Side-chain requirements of a helical minibinder against Ecp4

The site considered here on Ecp4, a protein from the Mycosphaerellaceae, posed a problem of mixed chemistry. Its strands presented an arginine among small and polar residues, while its loops interspersed prolines and aliphatic side chains with serines and acids. A binder had to cover these scattered nonpolar surfaces while leaving the polar groups between them either paired or hydrated.

The target sequence was: MQIPTSLLALTATLTFAVADPSFRFSEYGNGDTTCSPDNLISPSVSIDDGFGGCKQFPANTNSVQYALLEGSRAGCIVKLFTNNACNESADSEHVPAVGETKCQPPIGGGWQSVQVTCP

The starting design, an 80-residue minibinder, was: MSIRQELREEDQWFRRKIRQYRQFIRQTRGALRQVRRRGDSPLEEALLEEELRILQDVYRRLQREFRQFQRERRRILRQL

Modelled complex:
């Protein structure tokens, strides 16, 4: 009776394979406020482990653009901070829809860190 | 800072930027190949394709401006 147990384990595993949120982030410098392609600091990066950890942007970052990619769970909060340690309350919070691309203009000297939290 | 030193620093800046953008293009092409192979995100594919076009346009502009700068640098140094 080995096959029925293996099928149940495979079924349970597939049920738990819900994709984590996957984002593509781009950072813009030179005083950018509109996510102008001419002000891109570096190649965009994919972030797909967005579960409470604090991620730092390059120090010269002003505006940030992000996209919540297909296959991601919905309902995650993108929290942006003007400090580099995700300290205190976020200076911007947004819950993107799957497939949404958003340009976030800077506050103060610019965005320094991001934390994605999912309820 | 002297004019000669300023021209040397500008030359170094161009060379650094051109190398940097060549690396950016290489990285973006690699990312695009991976996304196309997975085939699970038309959005990510479109974003990388647009980014690649932008990076290539900047790279070509940098190369053109560097050639113009080199001609002007030579002209200025002859007048000194």
């Amino acid at each position: 009776m080995q096959i029925p147990t293996s099928l149940l384990a495979l079924t349970a595993t597939l049920t738990f394979a819900v994709a984590d949120p996957s984002f593509r982030f781009s950072e813009y410098g030179n005083g950018d406020t509109t996510c102008s392609p001419d002000n891109l600091i570096s190649p965009s990066v994919s972030i797909d482990d967005g579960f409470g950890g604090c991620k730092q942007f390059p120090a010269n970052t002003n505006s940030v653009q992000y996209a919540l990619l297909e296959g991601s769970r919905a309902g995650c909060i993108v929290k942006l901070f003007t400090n580099n340690a995700c300290n205190e309350s976020a200076d911007s919070e947004h819950v993107p829809a799957v497939g949404e691309t958003k340009c976030q203009p800077p506050i103060g000297g610019g965005w320094q860190s991001v934390q994605v939290t999912c309820p | 800072m002297s004019i000669r030193q300023e021209l040397r620093e500008e030359d170094q800046w161009f060379r650094r930027k051109i190398r940097q953008y060549r690396q950016f293009i290489r990285q973006t092409r690699g990312a695009l190949r991976q996304v196309r192979r997975r085939g699970d995100s038309p959005l990510e594919e479109a974003l990388l394709e647009e980014e690649l076009r932008i990076l290539q346009d900047v790279y070509r502009r940098l190369q053109r401006e560097f050639r113009q700068f080199q001609r002007e640098r030579r002209r200025i140094l002859r007048q000194l």

All structures and effects on binding reported here came from computation, not from experiment. A script chose the edits and applied each set to the template, meaning the best design up to that point.

At the start, binder F24 in the first helix lay against target S42 and P43, and binder S41 in the connecting loop hydrogen-bonded to target E70. The second helix supplied the rest of the interface through P42, L43, E44, L48, E51 and I54.

The predicted affinity conferred by S41N and L43W trailed that of the template by a wide margin. Binder S41 and the backbone of L43 had both hydrogen-bonded to target E70, while the leucine side chain rested on target L69 and G99. The variant could not be placed reliably on the target and was dropped. A bulky indole may have crowded this junction, or asparagine may have mispositioned a hydrogen bond.

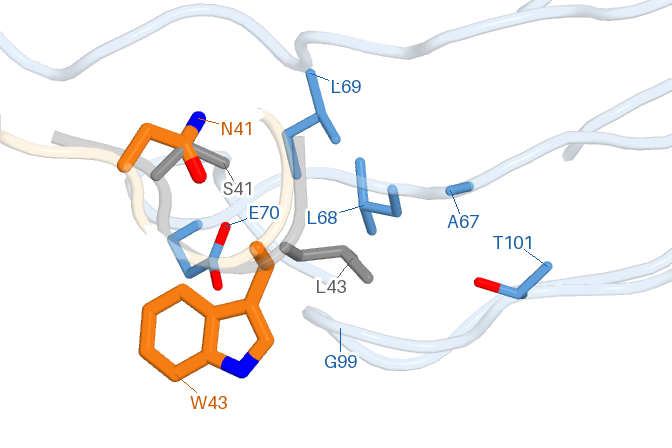
Binder L43W and S41N overlaid on the template pose near target L69, E70 and G99, with old side chains gray, new ones orange and target residues blue. Throughout, dashed lines are the polar contacts of just the one model drawn; only those that persist from model to model count as bonds in the text.

The L43R and L55T changes were predicted to hurt binding severely and were discarded. Arginine put a charge where binder L43 had met the nonpolar side chain of target L69, and threonine, a poorer helix former, replaced a leucine that only grazed target L40. Either could have contributed, since no dependable model of the complex emerged.

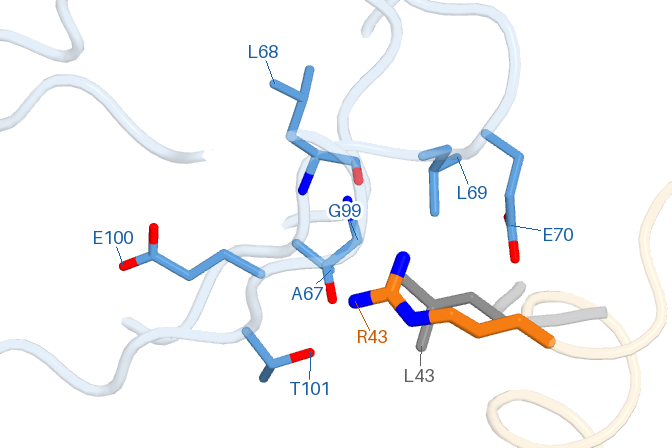
Binder L43R overlaid on the template pose near target L69, E70 and G99.

With F24L and I54A, modelled binding weakened sharply, and the template stood. Both edits shrank hydrophobic side chains that had covered prolines, binder F24 on target P43 and binder I54 on target P37. The variant's position was uncertain, but a loss of buried nonpolar surface was a plausible cause.

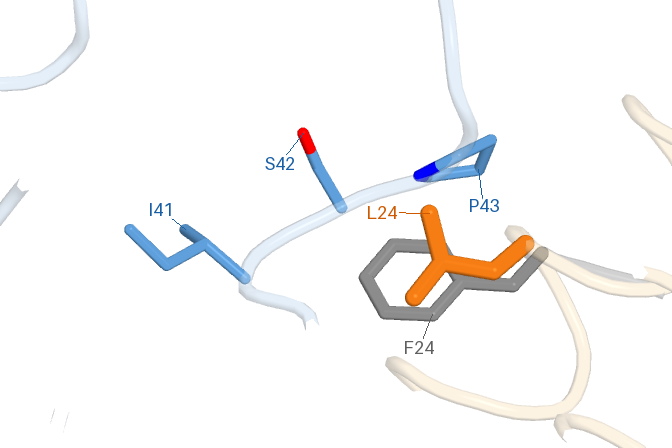
Binder F24L overlaid on the template pose beside target I41, S42 and P43.

The computed affinity conferred by Q27M and E51N fell far below that of the template, so neither was kept. Binder Q27 had merely brushed target P43, whereas binder E51 had lain against target L40 and hydrogen-bonded to both the backbone and side chain of target S44. No trustworthy arrangement was found, perhaps because the shorter, neutral asparagine could not reproduce those bonds.

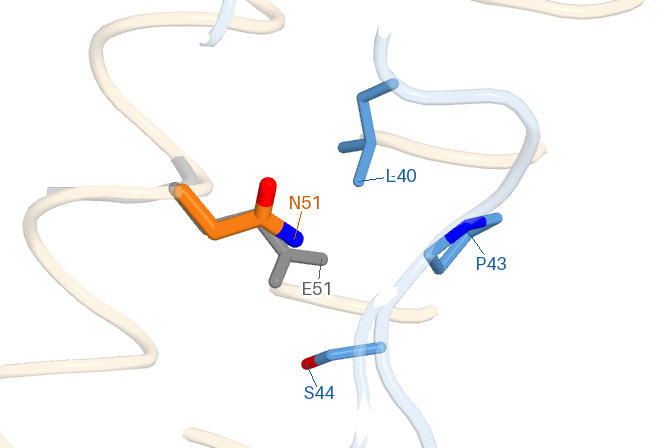
Binder E51N overlaid on the template pose near target L40, P43 and S44.

The Y21Q, V35A and R64Q changes helped predicted binding, and this variant became the template. Binder Y21 had made only glancing contact with target L40, and none of the new residues engaged the target steadily. Binder E44 also stopped packing against target R24, although their salt bridge survived. The contacts did not explain the gain.

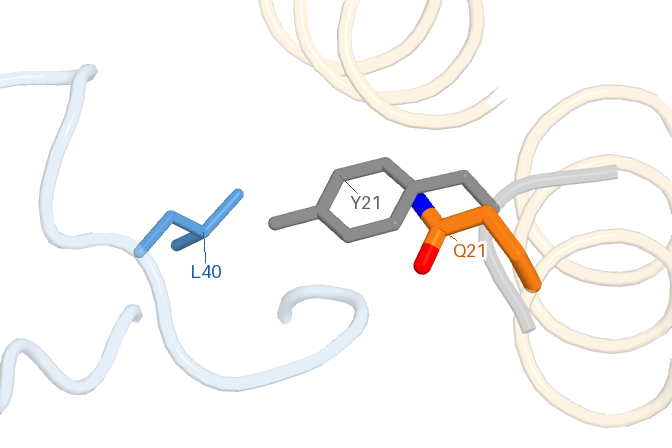
Binder Y21Q beside target L40.

With E44Q and E50W, predicted binding weakened greatly, and both were rejected. Glutamine kept roughly the shape of binder E44, which had rested on target L69, but lacked the charge that paired with target R24. Tryptophan added bulk where binder E50 had scarcely reached target P37. The lost salt bridge was a likely contributor, although the complex was too uncertain to inspect.

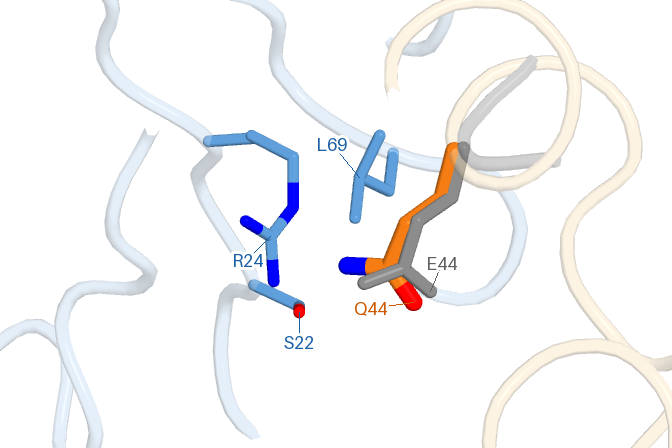
Binder E44Q overlaid on the template pose near target S22, R24 and L69.

The affinity expected from T28M and S41H lagged far behind that of the template, which was retained. Binder S41 had sat against target E70 and hydrogen-bonded to it, while binder T28 lay at the fringe of target P43. Both replacements were larger and may have been hard to accommodate, but no reliable placement was available to show this.

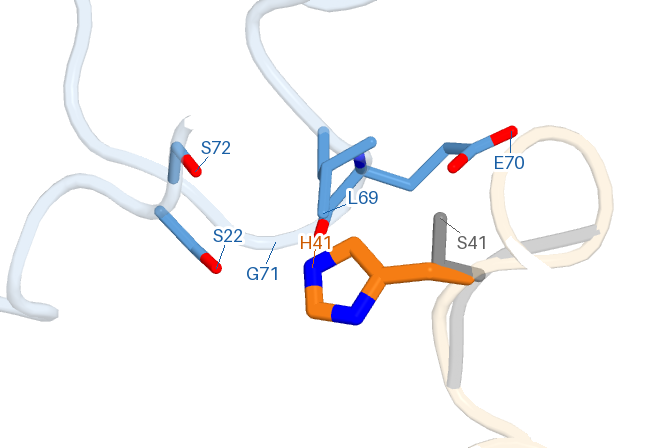
Binder S41H overlaid on the template pose near target L69, E70 and G71.

The A31E and L47F changes helped modelled binding greatly, and both entered the template. Binder A31 had made no lasting contact, whereas E31 formed a salt bridge with target R24. Binder L47 had only skimmed target Q65 and A67, whereas F47 packed against target R24, S44, A67 and L69. A flat aromatic ring suits such a surface, since it can lie along an arginine while covering aliphatic neighbours.

The rest of the interface adjusted. Binder F24 exchanged target S42 for L40 and I41, and target E70 lost both its packing with binder P42 and its hydrogen bond to the backbone of binder L43. Fuller engagement of the target arginine and its surroundings probably outweighed these losses, although the credit could not be divided between the edits.

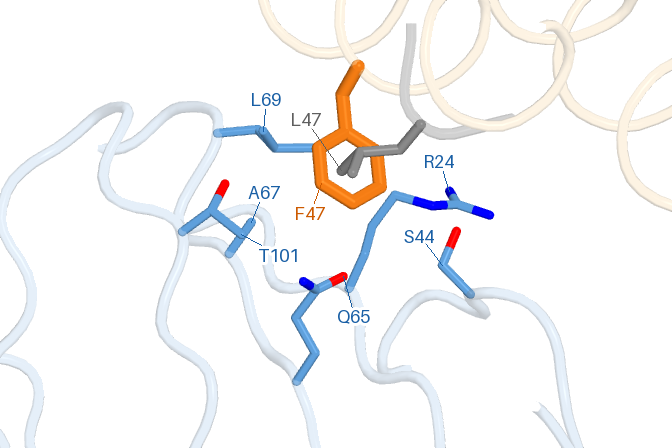
Binder L47F among target R24, S44, A67 and L69.

With F47W and E51S, computed binding weakened markedly, and the variant was set aside. Binder W47 kept target R24 and A67, reached F25, S26, Q65, Y66 and T101, and hydrogen-bonded to S26, but it left S44 and L69. Binder S51 made none of the glutamate's bonds to target S44. Elsewhere, binder F24 lost target L40, and binder R38 approached the like-charged target R24. The indole's broader reach, even with new packing by binder P42 and L43, apparently could not offset these costs.

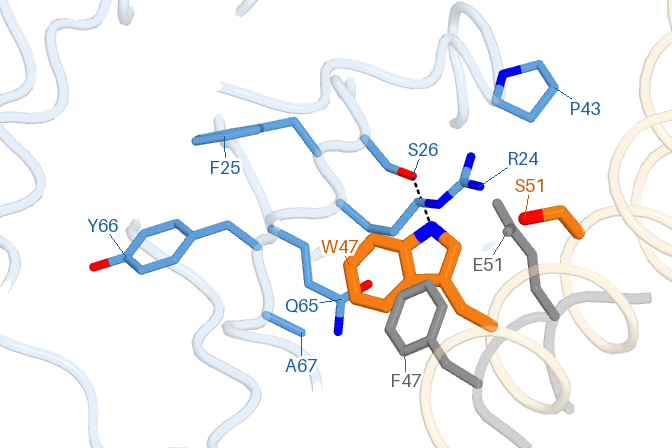
Binder F47W and E51S with target R24, S26, P43, Q65 and A67.

The predicted affinity conferred by E6Y, L7F and F24W was far lower than that of the template, and none was carried forward. Binder positions 6 and 7 had no stable target contact before or after. Binder W24 kept target I41 and P43 but traded L40 for S42, and the backbone of binder L43 regained its bond to target E70. These modest shifts did not readily account for so large a decline.

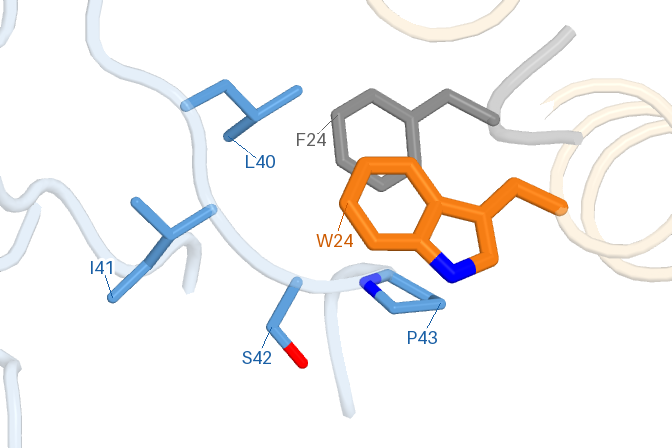
Binder F24W beside target L40, I41, S42 and P43.

The L55Y and R61Y changes hurt predicted binding badly and were not adopted. Binder R61 had formed a salt bridge with target D38 in the template, which a neutral tyrosine could not preserve, and binder L55 had been in marginal contact with target L40. No credible bound arrangement emerged, and the lost charge pair was one possible reason.

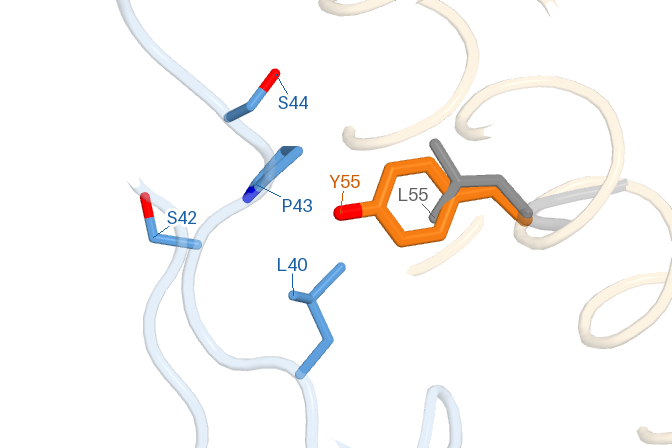
Binder L55Y overlaid on the template pose near target L40, S42 and P43.

With E45Q, F47H and I54Q, binding was expected to weaken steeply, leaving the template unchanged. Binder E45 had no regular partner, but F47 had covered the patch around target A67 and L69, and binder I54 had covered target P37. More polar residues probably served these surfaces less well, although the variant could not be positioned with any assurance.

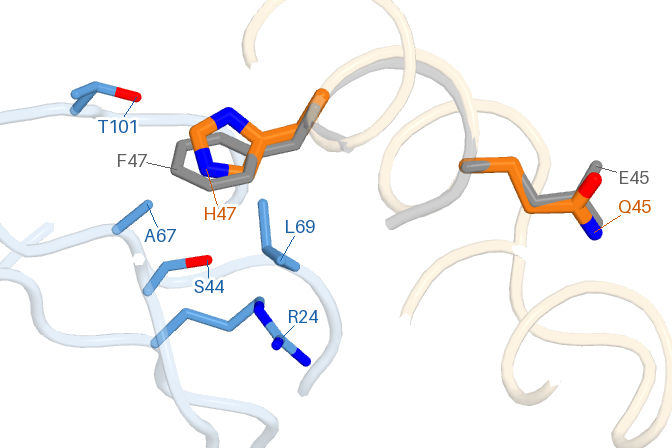
Binder F47H and E45Q overlaid on the template pose near target R24, S44, A67 and L69.

The modelled affinity conferred by E44M and E51W fell far short of the template's, and the pair was discarded. Methionine could not replace the salt bridge from binder E44 to target R24, nor could tryptophan accept hydrogen bonds from target S44 as binder E51 could. The lack of a well-defined complex was consistent with a need for polar partners at one or both sites.

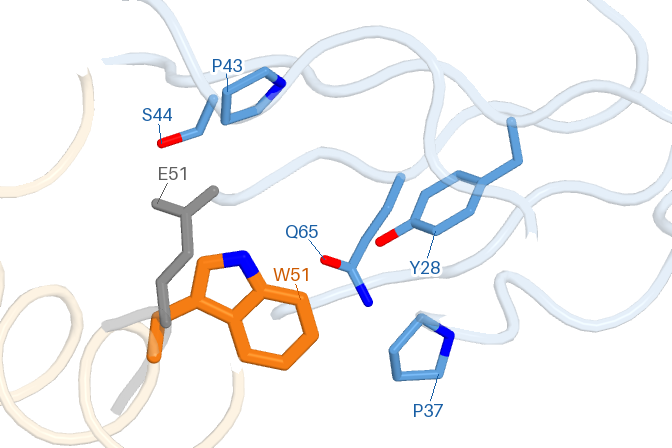
Binder E51W overlaid on the template pose near target P43, S44 and Q65.

The F24Y and T28W changes were computed to hurt binding severely and were dropped. Binder F24 had nestled against target L40, I41 and P43, where an added hydroxyl might be buried without a partner. Tryptophan at binder position 28, previously only just within reach of target P43, might have crowded the same loop. The predicted geometry was too doubtful to distinguish these possibilities.

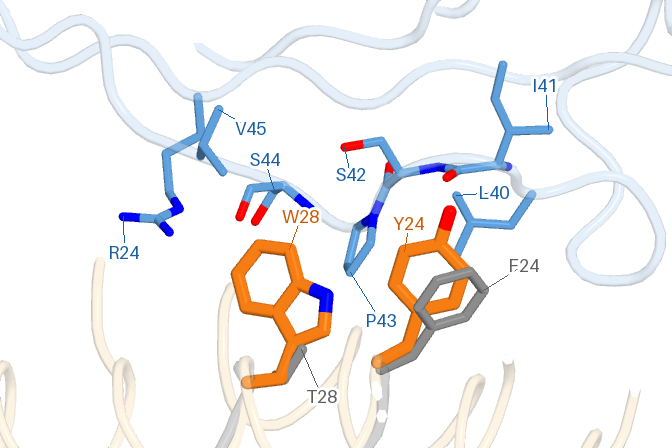
Binder F24Y and T28W overlaid on the template pose near target L40, I41 and P43.

With T28M and L43R, predicted binding weakened drastically, and the template was kept. Binder L43 had rested on target L69 and binder T28 had grazed target P43, but the variant found no settled position. Each edit had already accompanied a large decline with a different partner, which cast suspicion on both without isolating either.

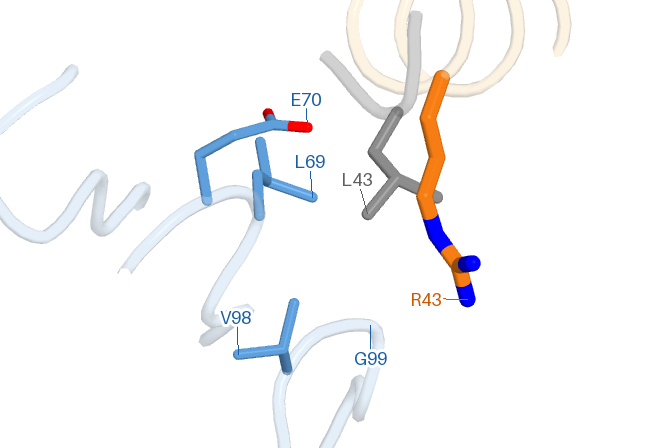
Binder L43R overlaid on the template pose near target L69, E70, V98 and G99.

The computed affinity conferred by S41V and E44V trailed the template's by a large margin, so both were rejected. Valine offered neither the hydroxyl of binder S41, which had bonded to target E70, nor the carboxylate of binder E44, which had paired with target R24. Removing these polar groups together may explain why no reliable complex was obtained.

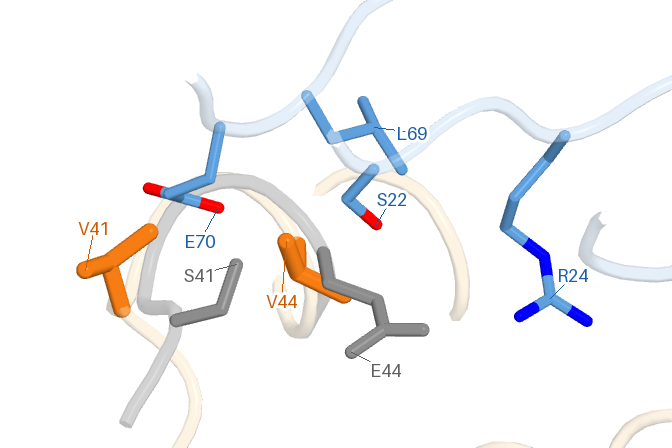
Binder E44V and S41V overlaid on the template pose near target R24, L69 and E70.

The L55Y and R61K changes hurt modelled binding greatly and were not retained. Binder Y55 engaged more than leucine had, packing against target L40 and P43 and hydrogen-bonding to the backbone of target S42, and binder Q27 settled against target P43. However, binder K61 lost the salt bridge to target D38 despite keeping a positive charge. Binder F47 lost target S44 and L69, binder F24 moved from target L40 to S42, and binder D40 neared the like-charged target D20. The local gain thus seemed to come with a less favorable seating of the whole binder.

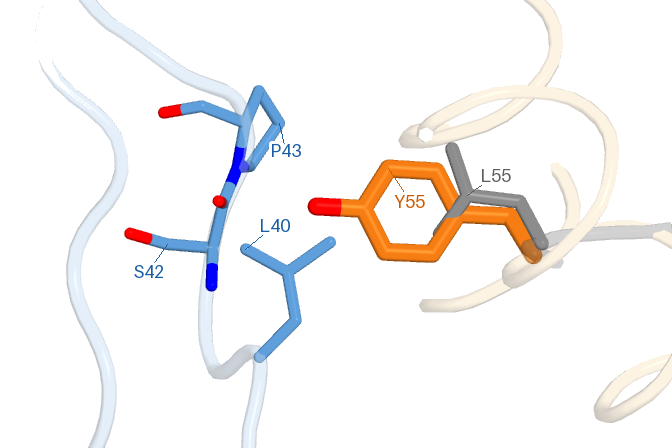
Binder L55Y near target L40, S42 and P43, with the old binder overlaid on the new pose.

With F47L and L48Y, expected binding weakened sharply, and the template again stood. The first edit restored the leucine that had made little contact in the starting design, and the second enlarged binder L48, which had lain against target R24. The variant's placement was unresolved. The result fitted a role for the phenyl ring at binder position 47, but crowding by tyrosine was also possible.

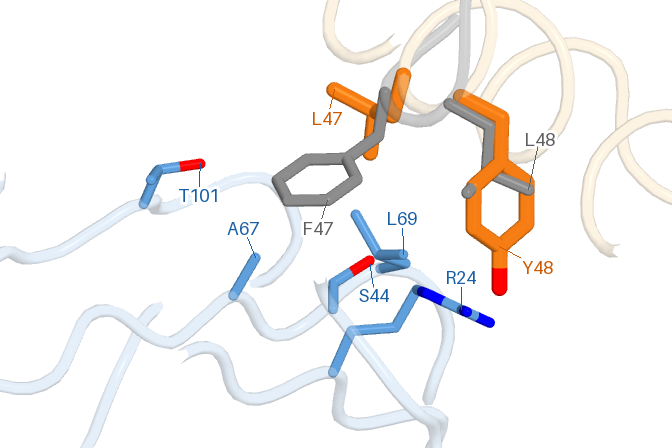
Binder F47L and L48Y overlaid on the template pose near target R24, S44, A67 and L69.

The predicted affinity conferred by Q21Y and Q64R exceeded that of the template, and both were accepted. Binder Q21 had lacked a steady contact, whereas Y21 hydrogen-bonded to the backbone of target P37. Binder F24 also regained target S42, while binder position 64 remained unengaged. Both edits restored starting residues, and the tyrosine had not made this bond originally, so its value may have depended on the intervening edits.

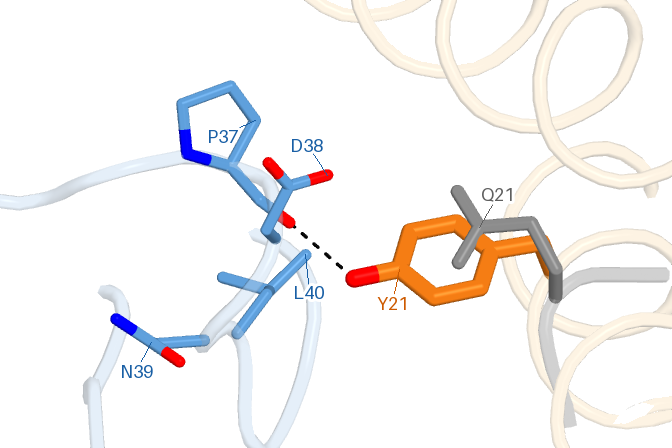
Binder Q21Y beside target P37, D38, N39 and L40.

This variant was the best design overall, with a confidently modelled interface and far better predicted binding than the start. It differed from the starting design only by A31E, V35A and L47F, of which V35A had no evident interface role.

Its sequence was: MSIRQELREEDQWFRRKIRQYRQFIRQTRGELRQARRRGDSPLEEAFLEEELRILQDVYRRLQREFRQFQRERRRILRQL

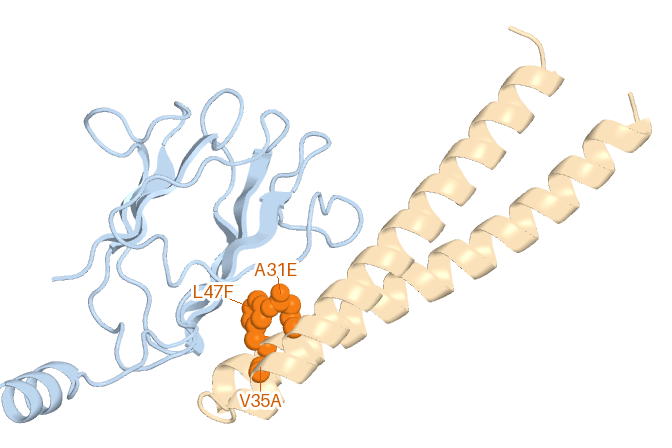
The whole final complex, with the target pale blue, the binder pale orange and side chains that differ from the start as orange spheres.

Taken together, the predictions favored a binder that surrounded target R24, with glutamates at binder positions 31 and 44 to pair with its charge and with binder F47 and L48 packed against it. They favored nonpolar cover nearby: binder F47 over target A67 and L69, binder L43 over target L69 and G99, binder F24 along the target loop from L40 to P43, and binder I54 and V58 over target P37. Polar anchors completed the interface, namely binder E51 for target S44, binder R61 for target D38, binder Y21 for the backbone of target P37, and a small serine at binder position 41 beside target L69 and E70.

The predictions disfavored variants that removed the acids at binder positions 44 or 51, put charge or bulk at 43, enlarged 28 or 41, or replaced F24, F47, L55 or R61. Because edits always came in combination, these preferences remained inferences. Larger aromatic residues sometimes gained contacts in variants that fared far worse, so added surface appeared worthwhile only where the existing salt bridges and central packing were preserved.